Editing a nanobody against a bacterial Sel1 repeat family protein

The target was a bacterial Sel1 repeat family protein, possibly a single domain of it: MSRAFVKEDDHEREPQYRLPDPDSPYYDEAAAWALIQGADEGNSRSAELATGYRWGDPALKEHMRAILERAQAEGEDRVAQLARRFLRAAG

The starting nanobody, numbered sequentially along its chain, was: EVQLVESGGGLVQPGRSLTLSCAASGFSIGFYALGWYRQAPGKQRELVAAIMLGSTDYADSVKGRFTISRDNAKNSIYLQMNSLRPEDTALYYCAAEYFLTGKEYWGQGTQVTVSS

In silico complex, binder last:
């Protein structure tokens, strides 16, 4: 039980990303974080495959803006850089 | 250095309310997914409520009765528990999981006992 929102379906060992059930009310927010994690690890494609979203997908723009704001407030420069990169790609 | 410290537990009658608090030190909760878990004697630990930046989720057994919240300025997590039932009796833990890496921290727990 290593993630605060990991589901009861824990028979599978979670790989790189611990995404909630796709119909969870916070799936998209978790997916935005997974894309940031993948990019930080140099493995954006694995995060895209796991989440079902491509880098720059407009559906995640508001979540990425929230991540950018929080990263700036917390001094998390690397995350802020990645969130800006996503937002530029989203157009 | 890094700690999560729960408080607010106690003995209460059914139908009453409690507020659990969890104070974080040694790190900022702003970049963490936060949750409350509980474990009753002889049972597995279960997720009660979780909160990310703004999104929340609840176990079915507590929906409409419990509310999780976070206060990043006070570096604290809360669980408002209304309409308490005997089956809510458990040791309640707060937990934090870093969004980027999954690094997690756990509190030691606070006991909630609901009994007439």
């Amino acid at each position: 039980m290593s993630r605060a929102f990991v589901k009861e379906d824990d028979h599978e060992r979670e790989p790189q990303y611990r995404l909630p059930d796709p119909d969870s009310p916070y799936y998209d927010e978790a997916a935005a974080w997974a894309l940031i994690q993948g990019a930080d690890e140099g493995n954006s494609r694995s995060a895209e495959l796991a989440t079902g979203y491509r880098w720059g997908d407009p559906a995640l723009k508001e979540h990425m803006r929230a991540i950018l704001e929080r990263a700036q407030a917390e001094g998390e420069d690397r995350v802020a850089q990645l969130a800006r990169r996503f937002l530029r790609a989203a157009g | 250095e890094v700690q999560l410290v729960e408080s607010g537990g106690g003995l209460v009658q059914p139908g009453r309310s409690l507020t659990l608090s969890c104070a974080a030190s040694g790190f900022s909760i702003g970049f963490y997914a936060l949750g409350w878990y509980r474990q009753a004697p002889g049972k597995q630990r279960e997720l009660v409520a979780a909160i990310m930046l703004g999104s929340t989720d609840y176990a079915d057994s507590v929906k409409g009765r419990f509310t999780i919240s976070r206060d990043n300025a006070k570096n604290s997590i809360y669980l408002q528990m209304n309409s308490l039932r005997p089956e809510d009796t458990a040791l309640y833990y707060c937990a934090a999981e870093y969004f980027l890496t999954g690094k997690e921290y756990w509190g030691q727990g606070t006991q909630v006992t609901v009994s007439s």

All structures and outcomes here came from computational prediction, and none was measured in an experiment.

The first step made three edits to the binder: G to L at position 30 in CDR1, and F to W at position 99 and E to N at position 104 in CDR3. G30 had grazed target R70 and E74, F99 had rested on target W33, and E104 had brushed target R3. If tested, this variant should come out behind the starting design, which remained the reference. It had no reliable pose, and no single edit could be blamed.

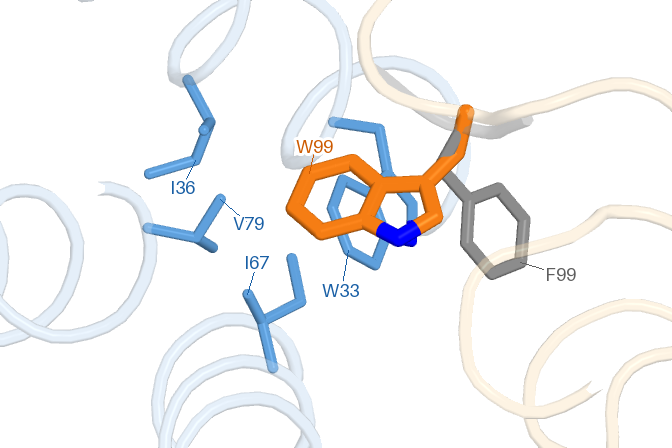
F to W at position 99, overlaid on the earlier pose, with the old side chain gray, the new one orange and target W33, I36, I67 and V79 blue. Dashes in these pictures mark polar contacts in a single prediction; a bond that most other predictions lack is treated as absent in the text.

The next edit was E to D at position 104, shortening the residue beside target R3. This variant was predicted to bind better and became the reference. D104 kept no stable contact, and some binder packing on target A4 and F5 disappeared, so the contacts did not explain the gain.

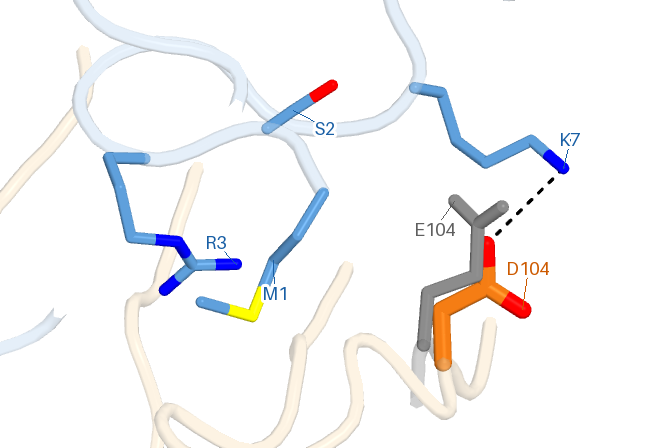
E to D at position 104, with target S2, R3 and K7.

L to F at position 100 replaced a CDR3 leucine that lay against target W33 and made a backbone hydrogen bond to target Q37. This form was predicted to grip far less tightly and was discarded. No dependable pose emerged to show why the ring fared badly in this background.

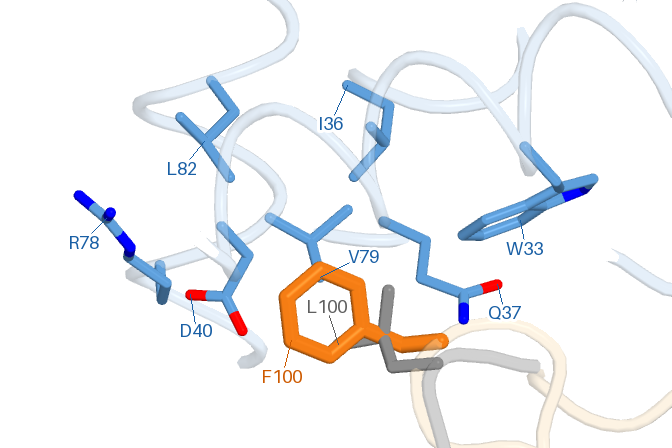
L to F at position 100, with target W33, I36, Q37 and V79.

F to L at position 31 changed a CDR1 residue nestled among target W33, R70, A71, E74, E76 and V79. The edited binder was predicted to outbind the reference by a wide margin and replaced it. Leucine kept all those neighbours except V79, while binder E97 gained packing on target R18. A slimmer, nonaromatic side chain probably fitted this pocket more comfortably.

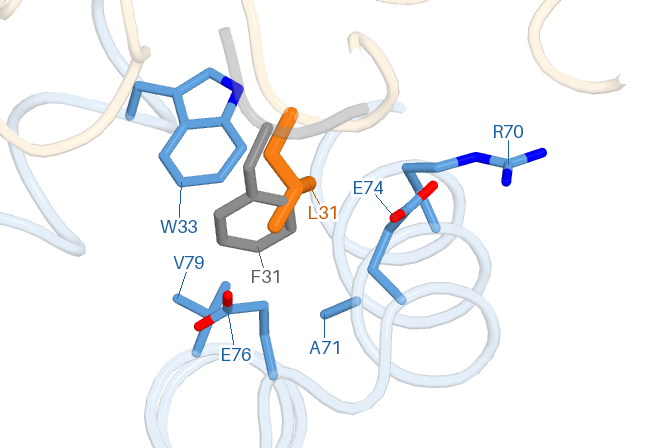
F to L at position 31, with target W33, R70, E74 and E76.

L to V at position 53 shortened a CDR2 residue touching target A66, I67 and R70. Predicted affinity fell, and leucine stayed. Valine preserved the backbone hydrogen bond to target E29 and touched W33 and A66, but lost I67 and R70, suggesting that leucine's reach toward that helix mattered.

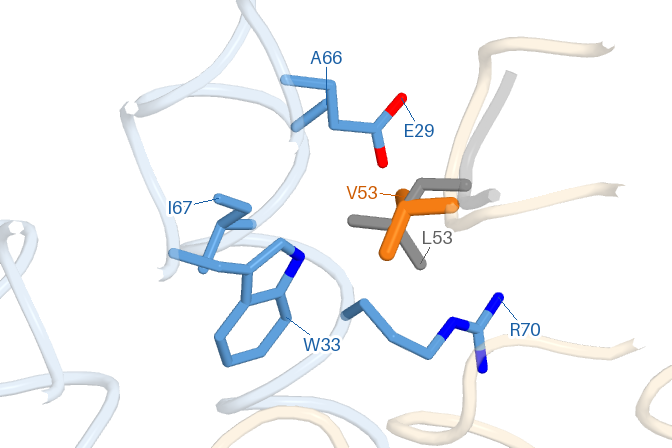
L to V at position 53, with target E29, W33, A66, I67 and R70.

F to Y at position 99 added a hydroxyl to the ring resting on target W33. The swap was expected to leave a weaker binder and was dropped. Tyrosine still met W33 and gained a backbone hydrogen bond to target R18, but binder S55 and E97 lost packing on target E29 and R18, respectively. Accommodating the polar group may have disturbed the surrounding fit.

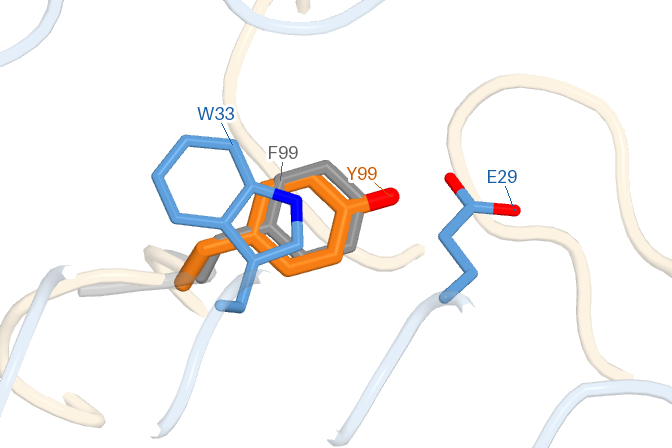
F to Y at position 99, with target E29 and W33.

G to Q at position 102 gave a side chain to a CDR3 residue that only skimmed target R18. In a test, it should finish behind the reference, so glycine remained. Glutamine lay against R18 and hydrogen bonded to both it and target Q37. Ordering a long side chain, or restricting the loop, perhaps cost more than these bonds returned.

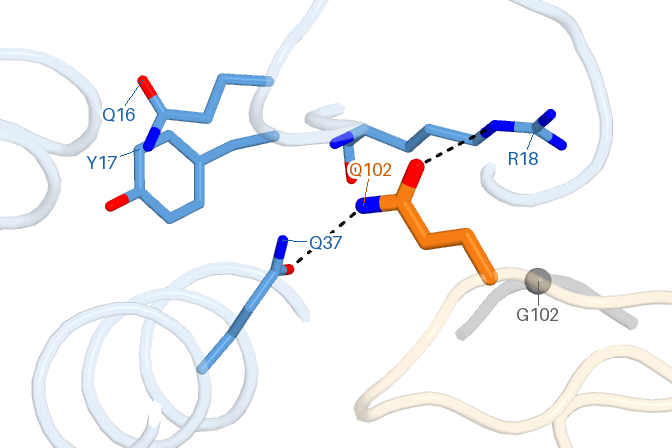
G to Q at position 102, with target R18 and Q37.

G to A at position 54 added a methyl group in CDR2, where glycine lightly touched target E29. The prediction was essentially no gain and no loss, and the reference stood. Alanine was just as marginal a contact, so the methyl apparently had room but little to do.

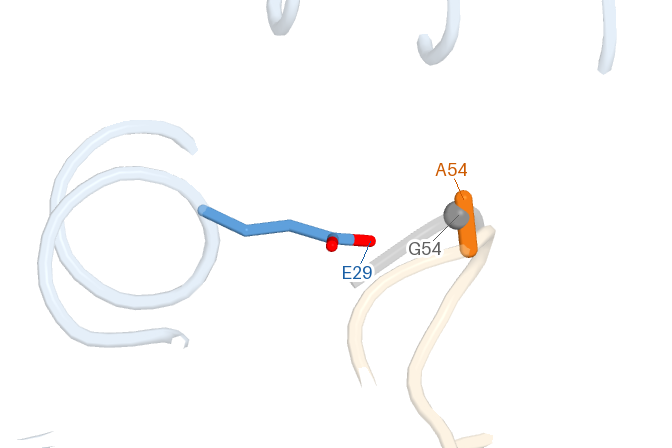
G to A at position 54, with target E29.

One step combined L to I at position 31, L to V at position 53 and G to K at position 54. The old residues had occupied the target's W33 pocket, leaned on its A66, I67 and R70, and grazed its E29, respectively. This form was modelled to hold on far less tightly and was set aside. The pose moved, I31 lost target E74, V53 lost target I67, and binder E97 lost its salt bridge to target R18. K54 reached target A66 and made a backbone hydrogen bond to E29. Valine had already hurt alone, but the other edits' shares were unknown.

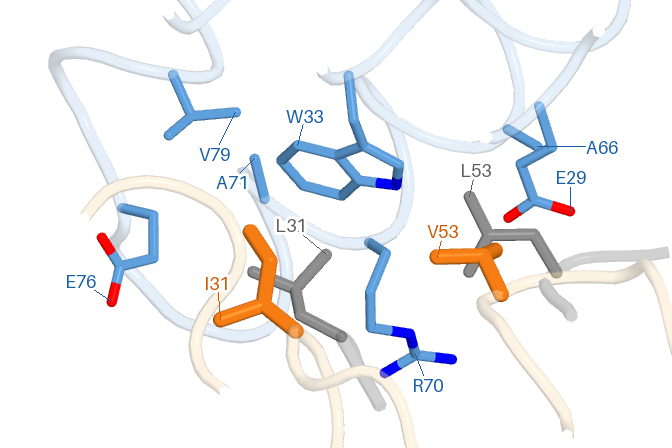
L to I at position 31 and L to V at position 53, with target E29, W33, A66 and R70.

G to L at position 102 again altered the glycine near target R18. This binder was predicted to underperform the reference badly and was rejected. Leucine packed against R18 and formed a backbone hydrogen bond to it. A bulky hydrophobic group probably suited this charged edge poorly; as with glutamine, added contact brought no benefit.

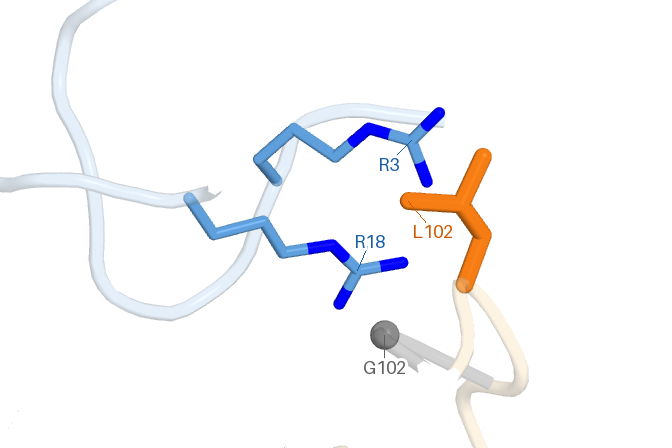
G to L at position 102, with target R3 and R18 and the old binder overlaid on the new pose.

L to M at position 31 exchanged the leucine held by target W33, R70, A71, E74 and E76. Computed affinity held roughly steady, and leucine was retained. In a shifted pose, methionine gave up R70 and A71 but reached target V79, suggesting that the pocket could accept another flexible hydrophobic residue.

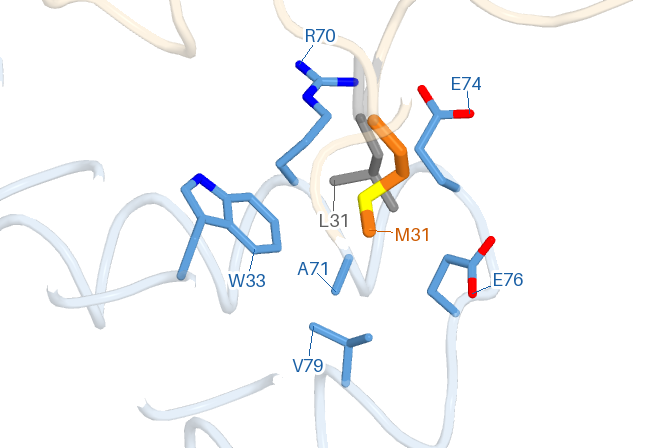
L to M at position 31, with target W33, R70, E74 and V79 and the old binder overlaid on the new pose.

Y to D at position 98 replaced a CDR3 tyrosine in faint contact with target E76. The swap was expected to make a much weaker binder and was not kept. No trustworthy pose resulted. Repulsion between aspartate and E76 was a plausible cause, as was losing a ring that supported the loop.

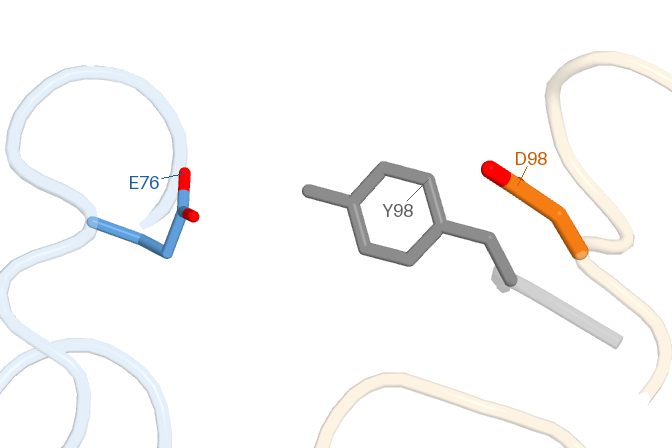
Y to D at position 98, overlaid on the earlier pose, with target E76.

Another step joined L to F at position 100, G to N at position 102 and D to E at position 104. L100 had touched target I36 and Q37, G102 had skimmed target R18, and D104 had lacked a steady partner. If tested, the combination should come out ahead, and it became the reference. F100 spread across target W33, I36, D40, R78, V79 and L82, while N102 and E104 made only glancing contacts. Filling that largely hydrophobic patch may have helped, but no edit could take the credit. The same phenylalanine had done badly before position 31 changed and without these companion edits, so its effect appeared to depend on context.

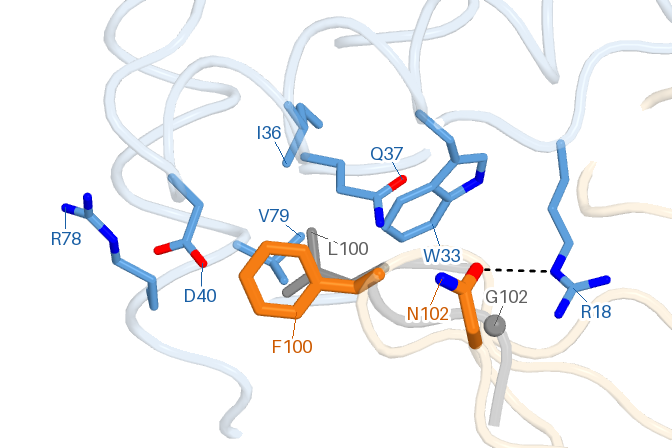
L to F at position 100 and G to N at position 102, with target R18, W33, I36 and Q37 and the old binder overlaid on the new pose.

M to L at position 52 changed a CDR2 residue lying against target Y26 and E29. This variant was a keeper, predicted to bind better, and became the reference. Leucine had the same partners, so the contacts offered no clear explanation, though its less flexible side chain may have been cheaper to fix in place.

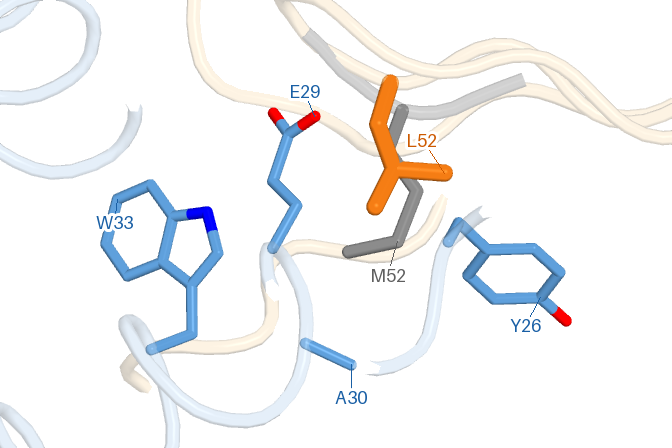
M to L at position 52, with target Y26, E29, A30 and W33.

F to Q at position 99 removed a ring that by then touched target R18, A30 and W33. This form was predicted to grip far more loosely and was discarded. It could not be placed with confidence; presumably a polar amide could not replace the ring's hydrophobic packing.

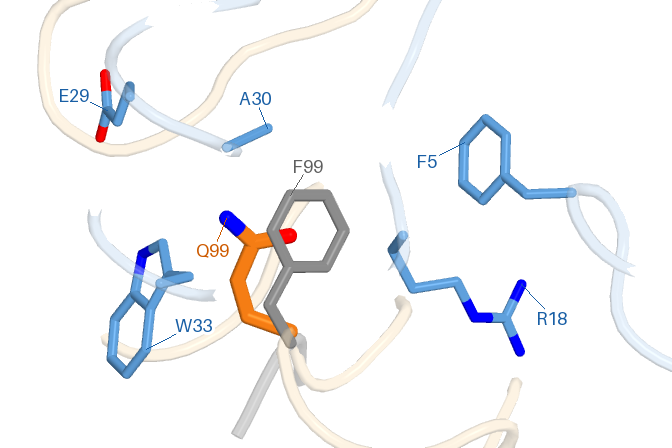
F to Q at position 99, overlaid on the earlier pose, with target R18, A30 and W33.

F to G at position 100 deleted the side chain covering target W33, I36, Q37, D40 and V79. This binder was predicted to fall far short of the reference, so phenylalanine stayed. Glycine offered only a backbone hydrogen bond to Q37, the pose moved, and binder Y98 lost packing on target W33 and E76. Emptying the patch likely unsettled the neighbouring loop residues too.

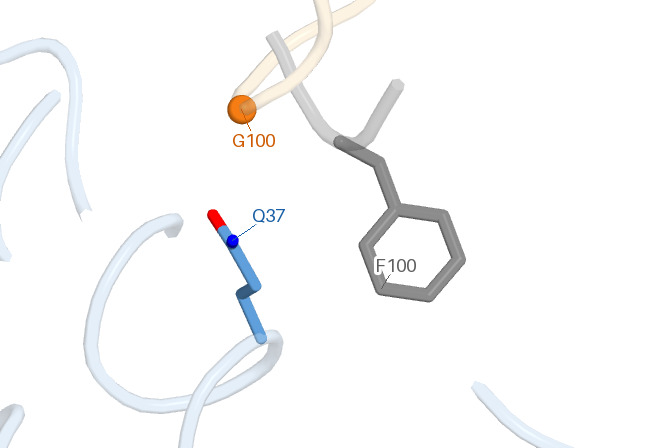
F to G at position 100, with target Q37 and the old binder overlaid on the new pose.

The best design differed from the start by carrying L31, L52, F100 and N102, with position 104 back at glutamate. It had a confidently modelled interface and was predicted to bind far better than the starting nanobody.

Its sequence was: EVQLVESGGGLVQPGRSLTLSCAASGFSIGLYALGWYRQAPGKQRELVAAILLGSTDYADSVKGRFTISRDNAKNSIYLQMNSLRPEDTALYYCAAEYFFTNKEYWGQGTQVTVSS

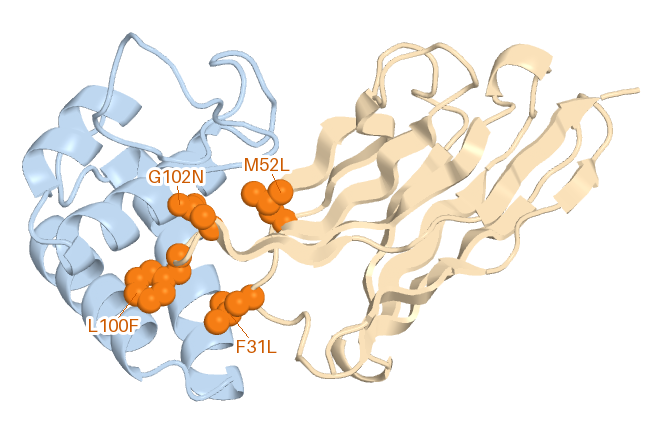
The final complex, with the target pale blue, the binder pale orange and the side chains that differ from the start as orange spheres.

The predictions favored a binder that surrounded target W33 with well-sized hydrophobic side chains: leucine or methionine at position 31, phenylalanine at 99 and, in the final background, phenylalanine at 100. Tyrosine at 98 linked target W33 and E76. In CDR2 they favored leucine at 52 against target Y26 and leucine at 53 reaching target I67 and R70. Polar contacts framed this core, with binder S28 meeting target E74, binder S55 and the CDR2 backbone meeting target E29, and binder E97 pairing with target R18, although S28, S55 and E97 were never edited.

The predictions disfavored tyrosine or glutamine at binder position 99, aspartate at 98, valine at 53, glycine at 100, and glutamine or leucine at 102. Across the steps, how well a side chain fitted among its neighbours appeared to matter more than how many target residues it touched.